# Mutating a minibinder against a Bacillaceae site-specific integrase

The target was a site-specific integrase from Bacillaceae, possibly a single domain of it.

Target sequence: MISSKKYWQSTHETIPAQTKMILNEYLLSLKMENKAVATIIKYRWILEKFLSECTTPLEKLTSNDVRRWLDEFSARRKPKTVDLVLATLSSFFYFCLDEEYMETTVMKKRWKPKIPQALPKYLDEFEYVRVKRTAE

Starting binder: MSAFERLLEAYVERIAEKADSPESVLDAGLGAVLEPDKDVEDLAKAAGIEDEDEAEALYSQYILNRLEAIKESLQ

Backbone model:
Amino acid sequence: MISSKKYWQSTHETIPAQTKMILNEYLLSLKMENKAVATIIKYRWILEKFLSECTTPLEKLTSNDVRRWLDEFSARRKPKTVDLVLATLSSFFYFCLDEEYMETTVMKKRWKPKIPQALPKYLDEFEYVRVKRTAE
Amino acid sequence: MSAFERLLEAYVERIAEKADSPESVLDAGLGAVLEPDKDVEDLAKAAGIEDEDEAEALYSQYILNRLEAIKESLQ
């Protein structure tokens, strides 16, 4: 597919079409929030790898599915890289939850490695929201 | 071609020499951008770029654009 080569659009061929549409909505939302170009491109490549390798539909995705992928991905990666991937996945899944593409969170607090105090704010918000929902 | 771009292109070419498929370029590109071997401040200083965020954006954009083109040439 060569009709558009925008850095905030995925044309990855193996990602299911519905999931790819949701991914592109997420990436556009990052651009509209004025996120740095490099940040959007890094998130796109991370999410392309995740979504092409874990093809479970978002409405059926479980924490075990995400955990299995993370374990395999992180086996040969530096902690800082794992931190970025966790932040990327958390941001994406929060978007999907907020837009009602998903009904439940699939990220766990205990997956966070030790991270510098400069963690993205929305990670903290994601944890707060999750705790409130599960304590209904 | 600037000194900054020469260093970046040398880095891209080392990745491309190891890549033998579009998949391997994608995996190596993730490593190169997420776990860079180079000091971004030193590269920015050599190129005259004062803003660290601007330098990182240029570095990442350059590498990903070049690797995307290389991946396409292998398909």

All structures and binding effects described here were computed, and would need experiments to confirm them.

## E35Y

The first design, E35Y, ranked worse than the starting binder, which remained the running best. From the loop after binder helix 2, E35 had rested against target K78 and T81, hydrogen bonding to T81 and to the backbone of K78. The tyrosine variant could not be placed reliably, perhaps because a bulky ring could not reproduce the carboxylate's hydrogen bonds.

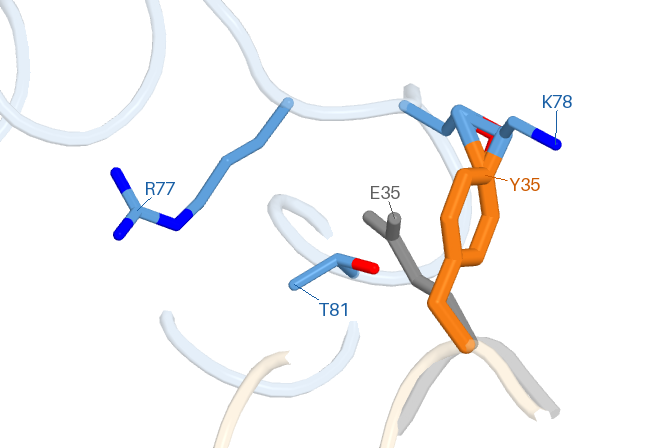
E35Y beside target R77, K78 and T81, with the old side chain in gray, the new one in orange and target residues in blue. Throughout, dashed lines are the polar contacts of just the one model drawn; the description keeps to bonds found in a majority of the models.

## L30I/L64S

L30I/L64S was predicted to bind better and became the running best. On binder helix 2, I30 kept the leucine's contacts with target W45 and K49 but traded I46 for F73. On helix 4, L64 had lain against target I41 and W45, whereas the serine hydrogen bonded to R44 and W45.

Binder L26 also reached target E48, and binder Q61 settled against target V37 and I41. A smaller residue at 64 may have let helix 4 sit closer, though the gain could not be assigned to either mutation alone.

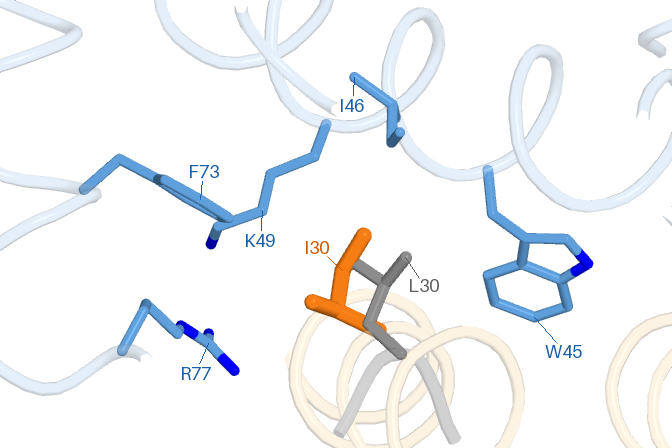
L30I among target W45, I46, K49, F73 and R77.

## V33S

Added to that design, V33S ranked far worse. The valine, on binder helix 2, had nestled against target K42 and W45, and with serine no dependable binding arrangement emerged. A small hydroxyl group was probably a poor replacement for nonpolar surface beside an indole ring and the aliphatic stem of a lysine.

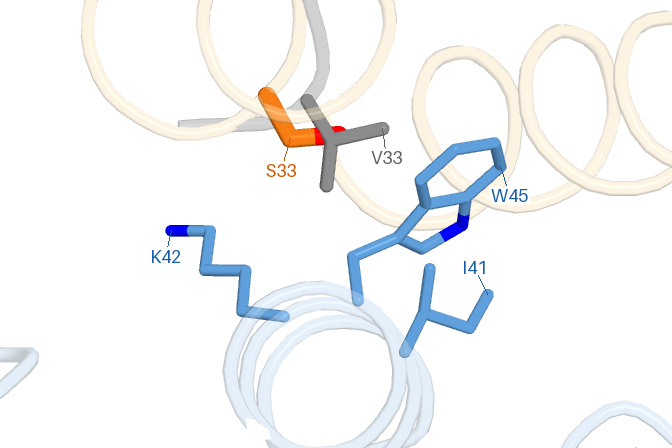
V33S laid onto the earlier design's pose, with target I41, K42 and W45.

## P22K/E35N/L67V

Together, P22K/E35N/L67V were predicted to destabilize the complex greatly. Binder P22 had only grazed target H12, but E35 had hydrogen bonded to target T81, and L67 on helix 4 had leaned on target W45. The variant's placement was uncertain. Shortening both 35 and 67 could have pulled them away from their partners, although the new lysine may also have contributed.

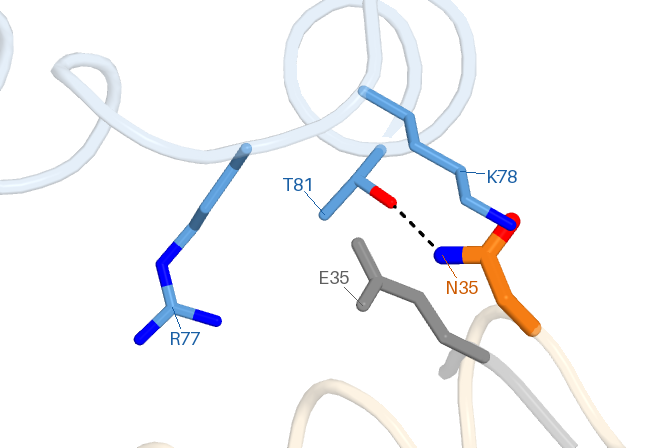
E35N near target R77, K78 and T81.

## P22S/L34G

The P22S/L34G design was predicted to bind far worse. Binder P22 had been marginal, while L34, at the end of helix 2, had fitted against target K42, I46 and T81. No convincing complex was found for the variant. Glycine removes the side chain and tends to loosen helices, which made it the likelier cause, though it was not tested separately.

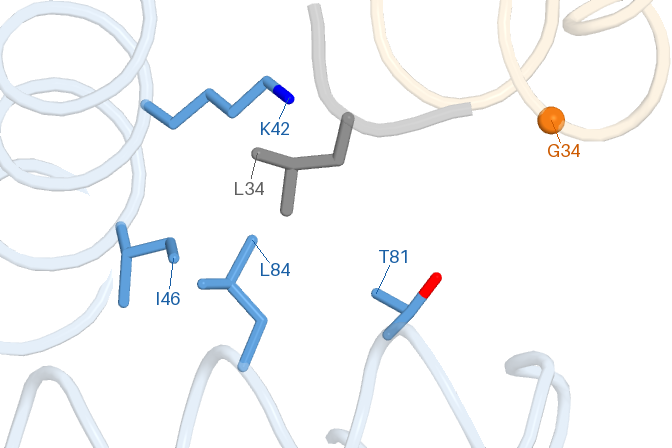
L34G superimposed on the earlier design's pose, with target K42, I46, T81 and L84.

## L34N/K71R

With L34N/K71R the ranking was about the same, and neither mutation was kept. Binder N34 still met target K42 and touched L84 in place of I46 and T81. Binder R71 stayed against target H12 but lost the lysine's hydrogen bond to it and its salt bridge to E48, along with a close approach to the like-charged R44. Binder V33 shifted from target W45 to I41.

These changes may have offset one another. At least alongside R71, position 34 tolerated a polar side chain of roughly leucine's size.

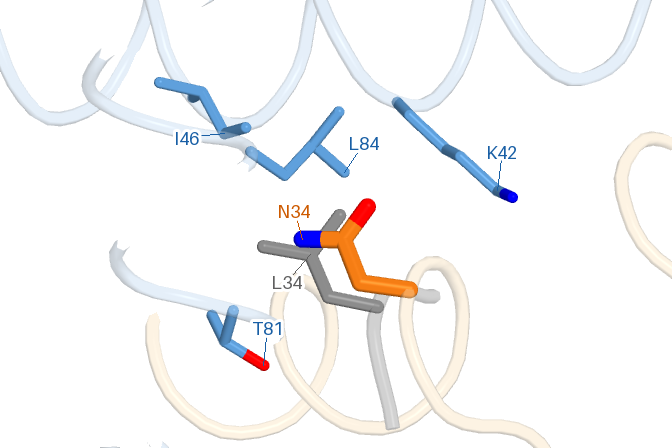
L34N surrounded by target K42, I46, T81 and L84.

## G29D/V33S/K71L

G29D/V33S/K71L ranked far below the running best, and its contacts could not be established. Binder G29 had brushed target W45, so aspartate may have put a charge near the ring. Leucine at binder 71 could offer neither the hydrogen bond to target H12 nor the salt bridge to E48. V33S had already caused a large drop alone, however, so the result said little about its companions.

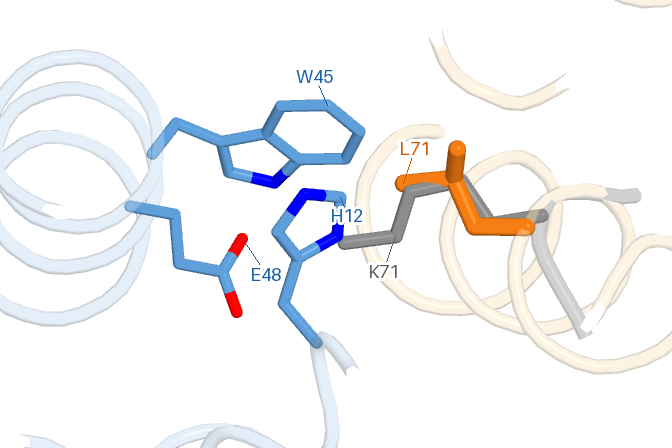
K71L laid onto the earlier design's pose, beside target H12, W45 and E48.

## V33W/E35L

For V33W/E35L, the prediction was a much less stable complex, with no well-defined docking. Tryptophan was plausibly too large for the space binder V33 had occupied by target K42 and W45. Leucine at binder 35 had no side-chain group to hydrogen bond with target T81. Either could have explained the loss.

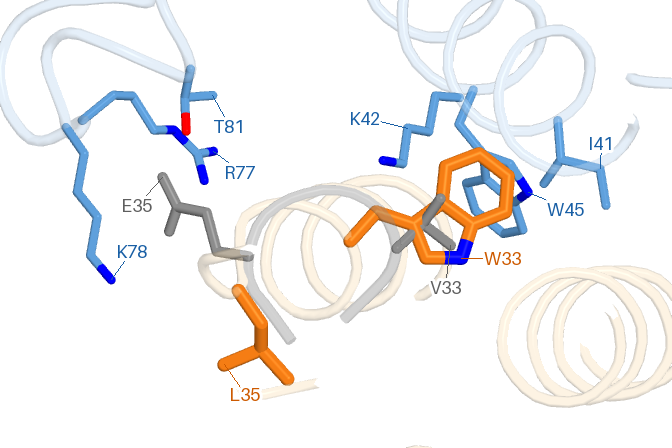
V33W and E35L overlaid on the earlier design's pose, with target I41, K42, W45, R77, K78 and T81.

## L26R/V33G/E68Q

The combination L26R/V33G/E68Q was predicted to bind much worse. Binder L26 had contacted target H12, W45 and E48. Binder E68 had hydrogen bonded to target T11 and formed a salt bridge with R44, despite lying near the acidic E48. Without a trustworthy structure of the variant, the cause could only be inferred: glutamine gave up the salt bridge, arginine added a charge near target W45, and glycine stripped away the packing at 33.

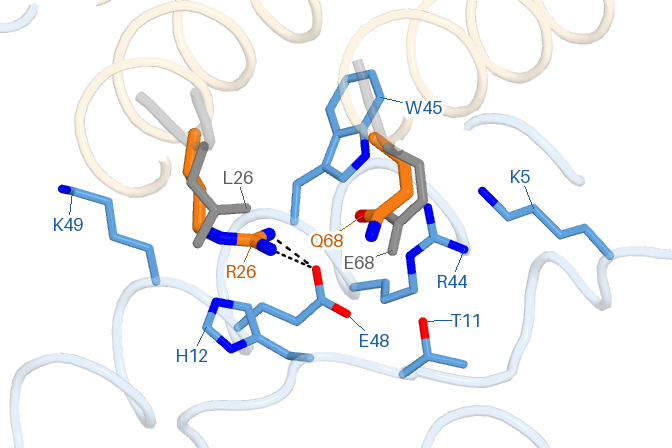
L26R and E68Q with target K5, T11, H12, R44, W45, E48 and K49.

## A57V/L67I/K71T

A57V/L67I/K71T, all on binder helix 4, ranked far worse. A57 had sat against target V37, L67 against target W45, and K71 had engaged target H12 and E48. The new contacts were unresolved. Every replacement was beta-branched, so together they may have weakened the helix, and threonine could not have kept the lysine's salt bridge.

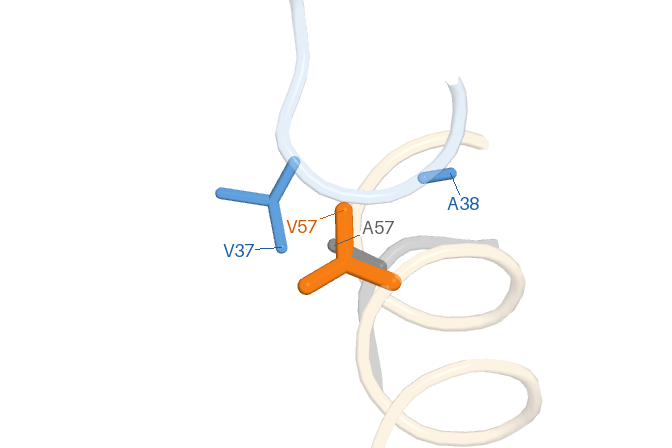
A57V next to target V37 and A38.

## L26M/E35R/S64A

Introducing L26M/E35R/S64A was predicted to destabilize the complex severely, and left the binder's position in doubt. Methionine was a fairly conservative change for the leucine beside target H12, W45 and E48. The other mutations looked more disruptive: arginine reversed the charge next to target K78, and alanine removed the hydroxyl that had bonded to target R44 and W45. Their separate costs were unknown.

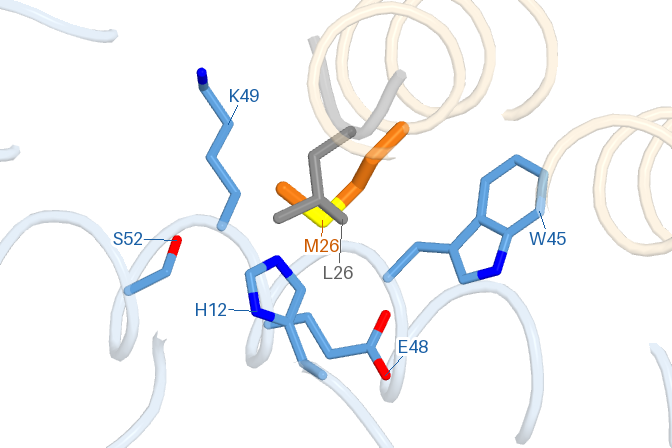
L26M alongside target H12, W45, E48, K49 and S52.

## V33I

The single mutation V33I ranked better and joined L30I/L64S in the running best. Binder I33 preserved the valine's contacts with target K42 and W45 and extended to I41. The extra carbon apparently filled spare room while keeping the branched, nonpolar shape. That reading also fitted the poor results with serine and with the designs containing glycine or tryptophan here.

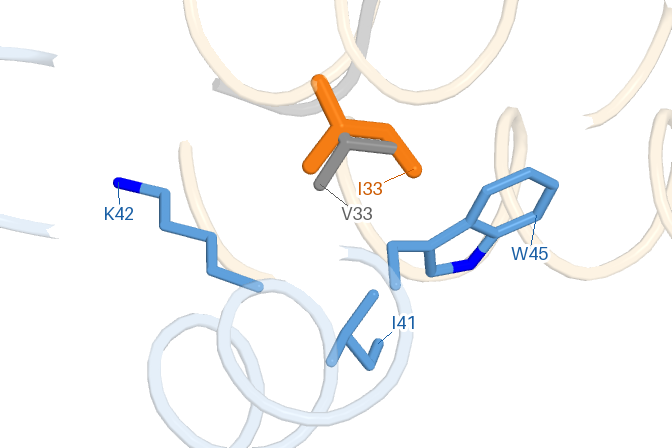
V33I facing target I41, K42 and W45.

## A3E

A3E left predicted binding essentially unchanged and was not carried forward. Neither alanine nor glutamate at this site on binder helix 1 made steady contact with the target. The salt bridge from binder K71 to target E48 disappeared without evident cost, suggesting that it contributed little.

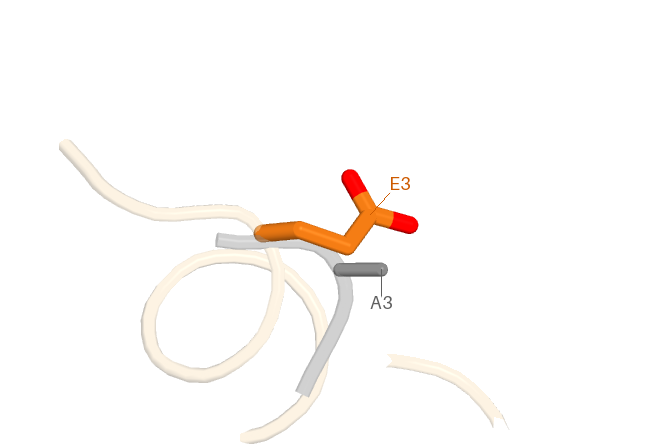
A3E, with no target residue close enough to draw.

## R14E

The charge reversal R14E ranked about level with the running best, which stayed in place. This position on binder helix 1 had no persistent target partner before or after, which probably explained the indifference to its charge.

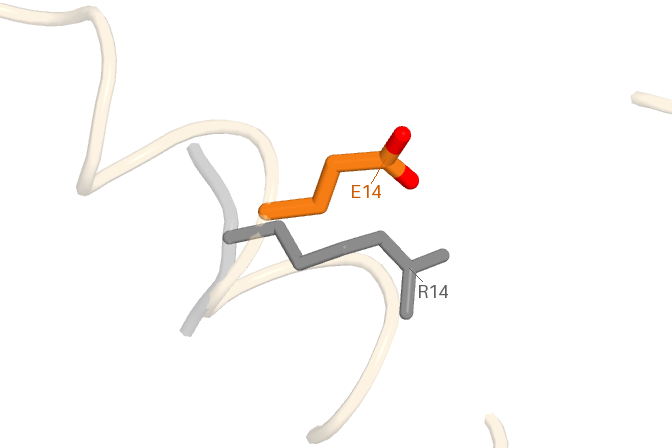
R14E, with no target residue within drawing range.

## I33Q/Q75N

I33Q/Q75N was predicted to bind worse. Binder Q33 held on to target W45 but lost I41 and K42, and the shorter asparagine at the binder's C terminus only skimmed target E13, where Q75 had packed. Binder L26 also came away from target E48 and K49, and binder K71 lost its hydrogen bond to target H12. The result was consistent with a need for compact nonpolar packing at 33, although Q75N may have shared the cost.

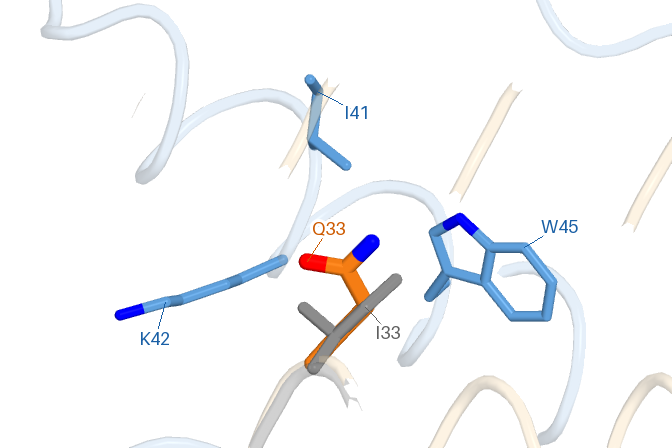
I33Q with target I41, K42 and W45.

## L34Y/E35T/A57I

The design carrying L34Y/E35T/A57I ranked much worse and gave no credible bound structure. Tyrosine may have crowded the site binder L34 had filled among target K42, I46 and T81. Threonine was probably too short to reproduce the bonds from binder E35 to target T81 and the K78 backbone. Isoleucine added bulk where binder A57 had lightly touched target V37 and A38.

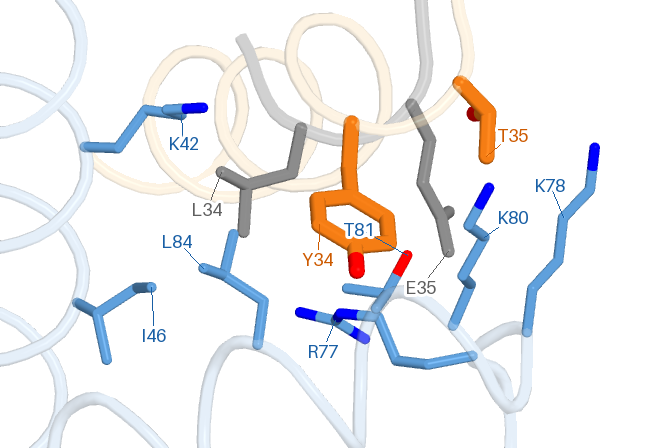
L34Y and E35T amid target K42, I46, R77, K78, K80, T81 and L84.

## L7E/K18N/L26E

L7E/K18N/L26E was predicted to stabilize the complex and became the running best. Positions 7 and 18, on binder helix 1, made no lasting target contact in either form. Binder L26 had packed against target H12, W45, E48 and K49, and glutamate exchanged all of that for a hydrogen bond to H12. Binder K71 meanwhile lost its interactions with target H12 and E48.

E26 may have been a better partner for the histidine, but the contacts did not readily explain the gain, and indirect effects from helix 1 remained possible.

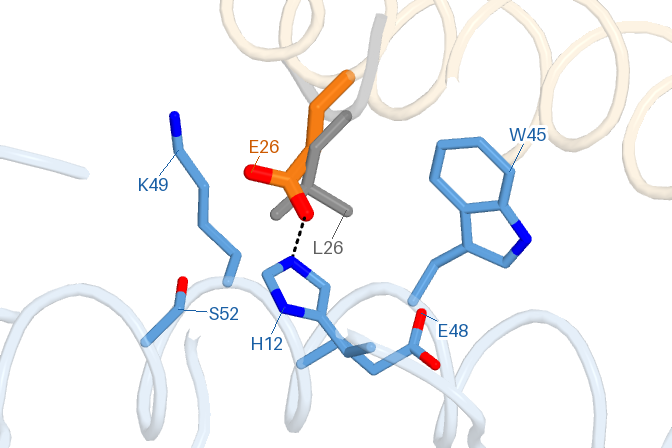
L26E near target H12, W45, E48, K49 and S52.

## I30A

Trimming the side chain with I30A made the design rank worse, and the isoleucine was retained. Binder I30 had pressed against target W45 and F73, whereas alanine made only glancing contact with W45, K49 and R77. A methyl group seemed too small to cover this aromatic patch.

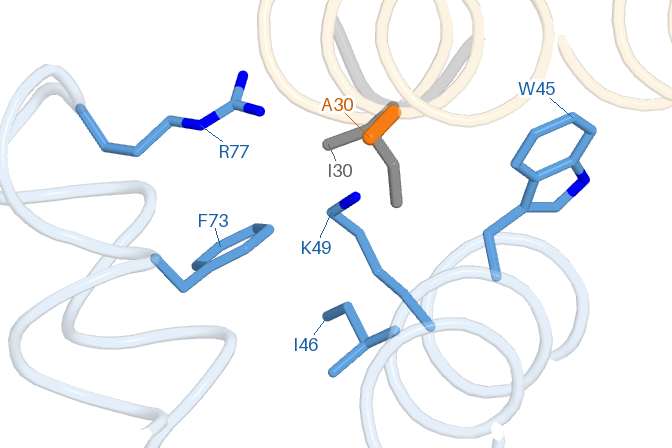
I30A opposite target W45, I46, K49, F73 and R77.

## The final design: L7E/K18N/L26E/L30I/V33I/L64S

The best design overall combined L30I/L64S, V33I and L7E/K18N/L26E. It ranked far better than the starting binder, and its interface was predicted with confidence.

Final sequence: MSAFERELEAYVERIAENADSPESVEDAGIGAILEPDKDVEDLAKAAGIEDEDEAEALYSQYISNRLEAIKESLQ

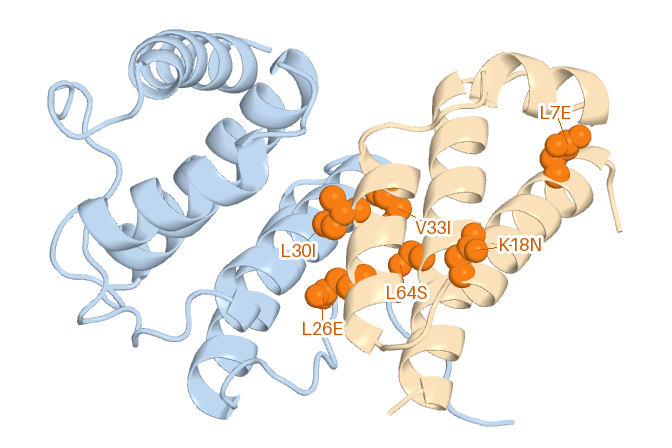
The whole final complex, with the target in pale blue, the binder in pale orange and side chains that differ from the start as orange spheres.

## What this target wanted from a binder

The predictions favored medium-sized aliphatic side chains on binder helix 2 around target W45. The clearest evidence came from single mutations: isoleucine beat alanine at 30, and at 33 it beat valine, which far outranked serine. Binder 34 accommodated leucine or, alongside K71R, asparagine. At 35 the preference was for glutamate, hydrogen bonded to target T81 and the K78 backbone. Every design that replaced it ranked lower, though only tyrosine was tried alone.

On helix 4, the favored design had a small hydrogen-bonding serine at 64 facing target R44 and W45, leucine at 67 against W45, and binder A57, S60 and Q61 covering target V37, A38 and I41. Acidic binder residues bordered this core, with E26 bonded to target H12, D27 paired with target K49, E68 with target K5 and R44, and E72 with target K5. These preferences rested on modelled contacts or combined mutations, so they were less certain.

The predictions argued against shrinking 30, putting polar, tiny or very bulky residues at 33, and replacing E35. More tentatively, they disfavored glycine or tyrosine at 34 and several beta-branched substitutions at once in helix 4. Changing the charge at binder 3 or 14, away from the target, made little difference to predicted binding.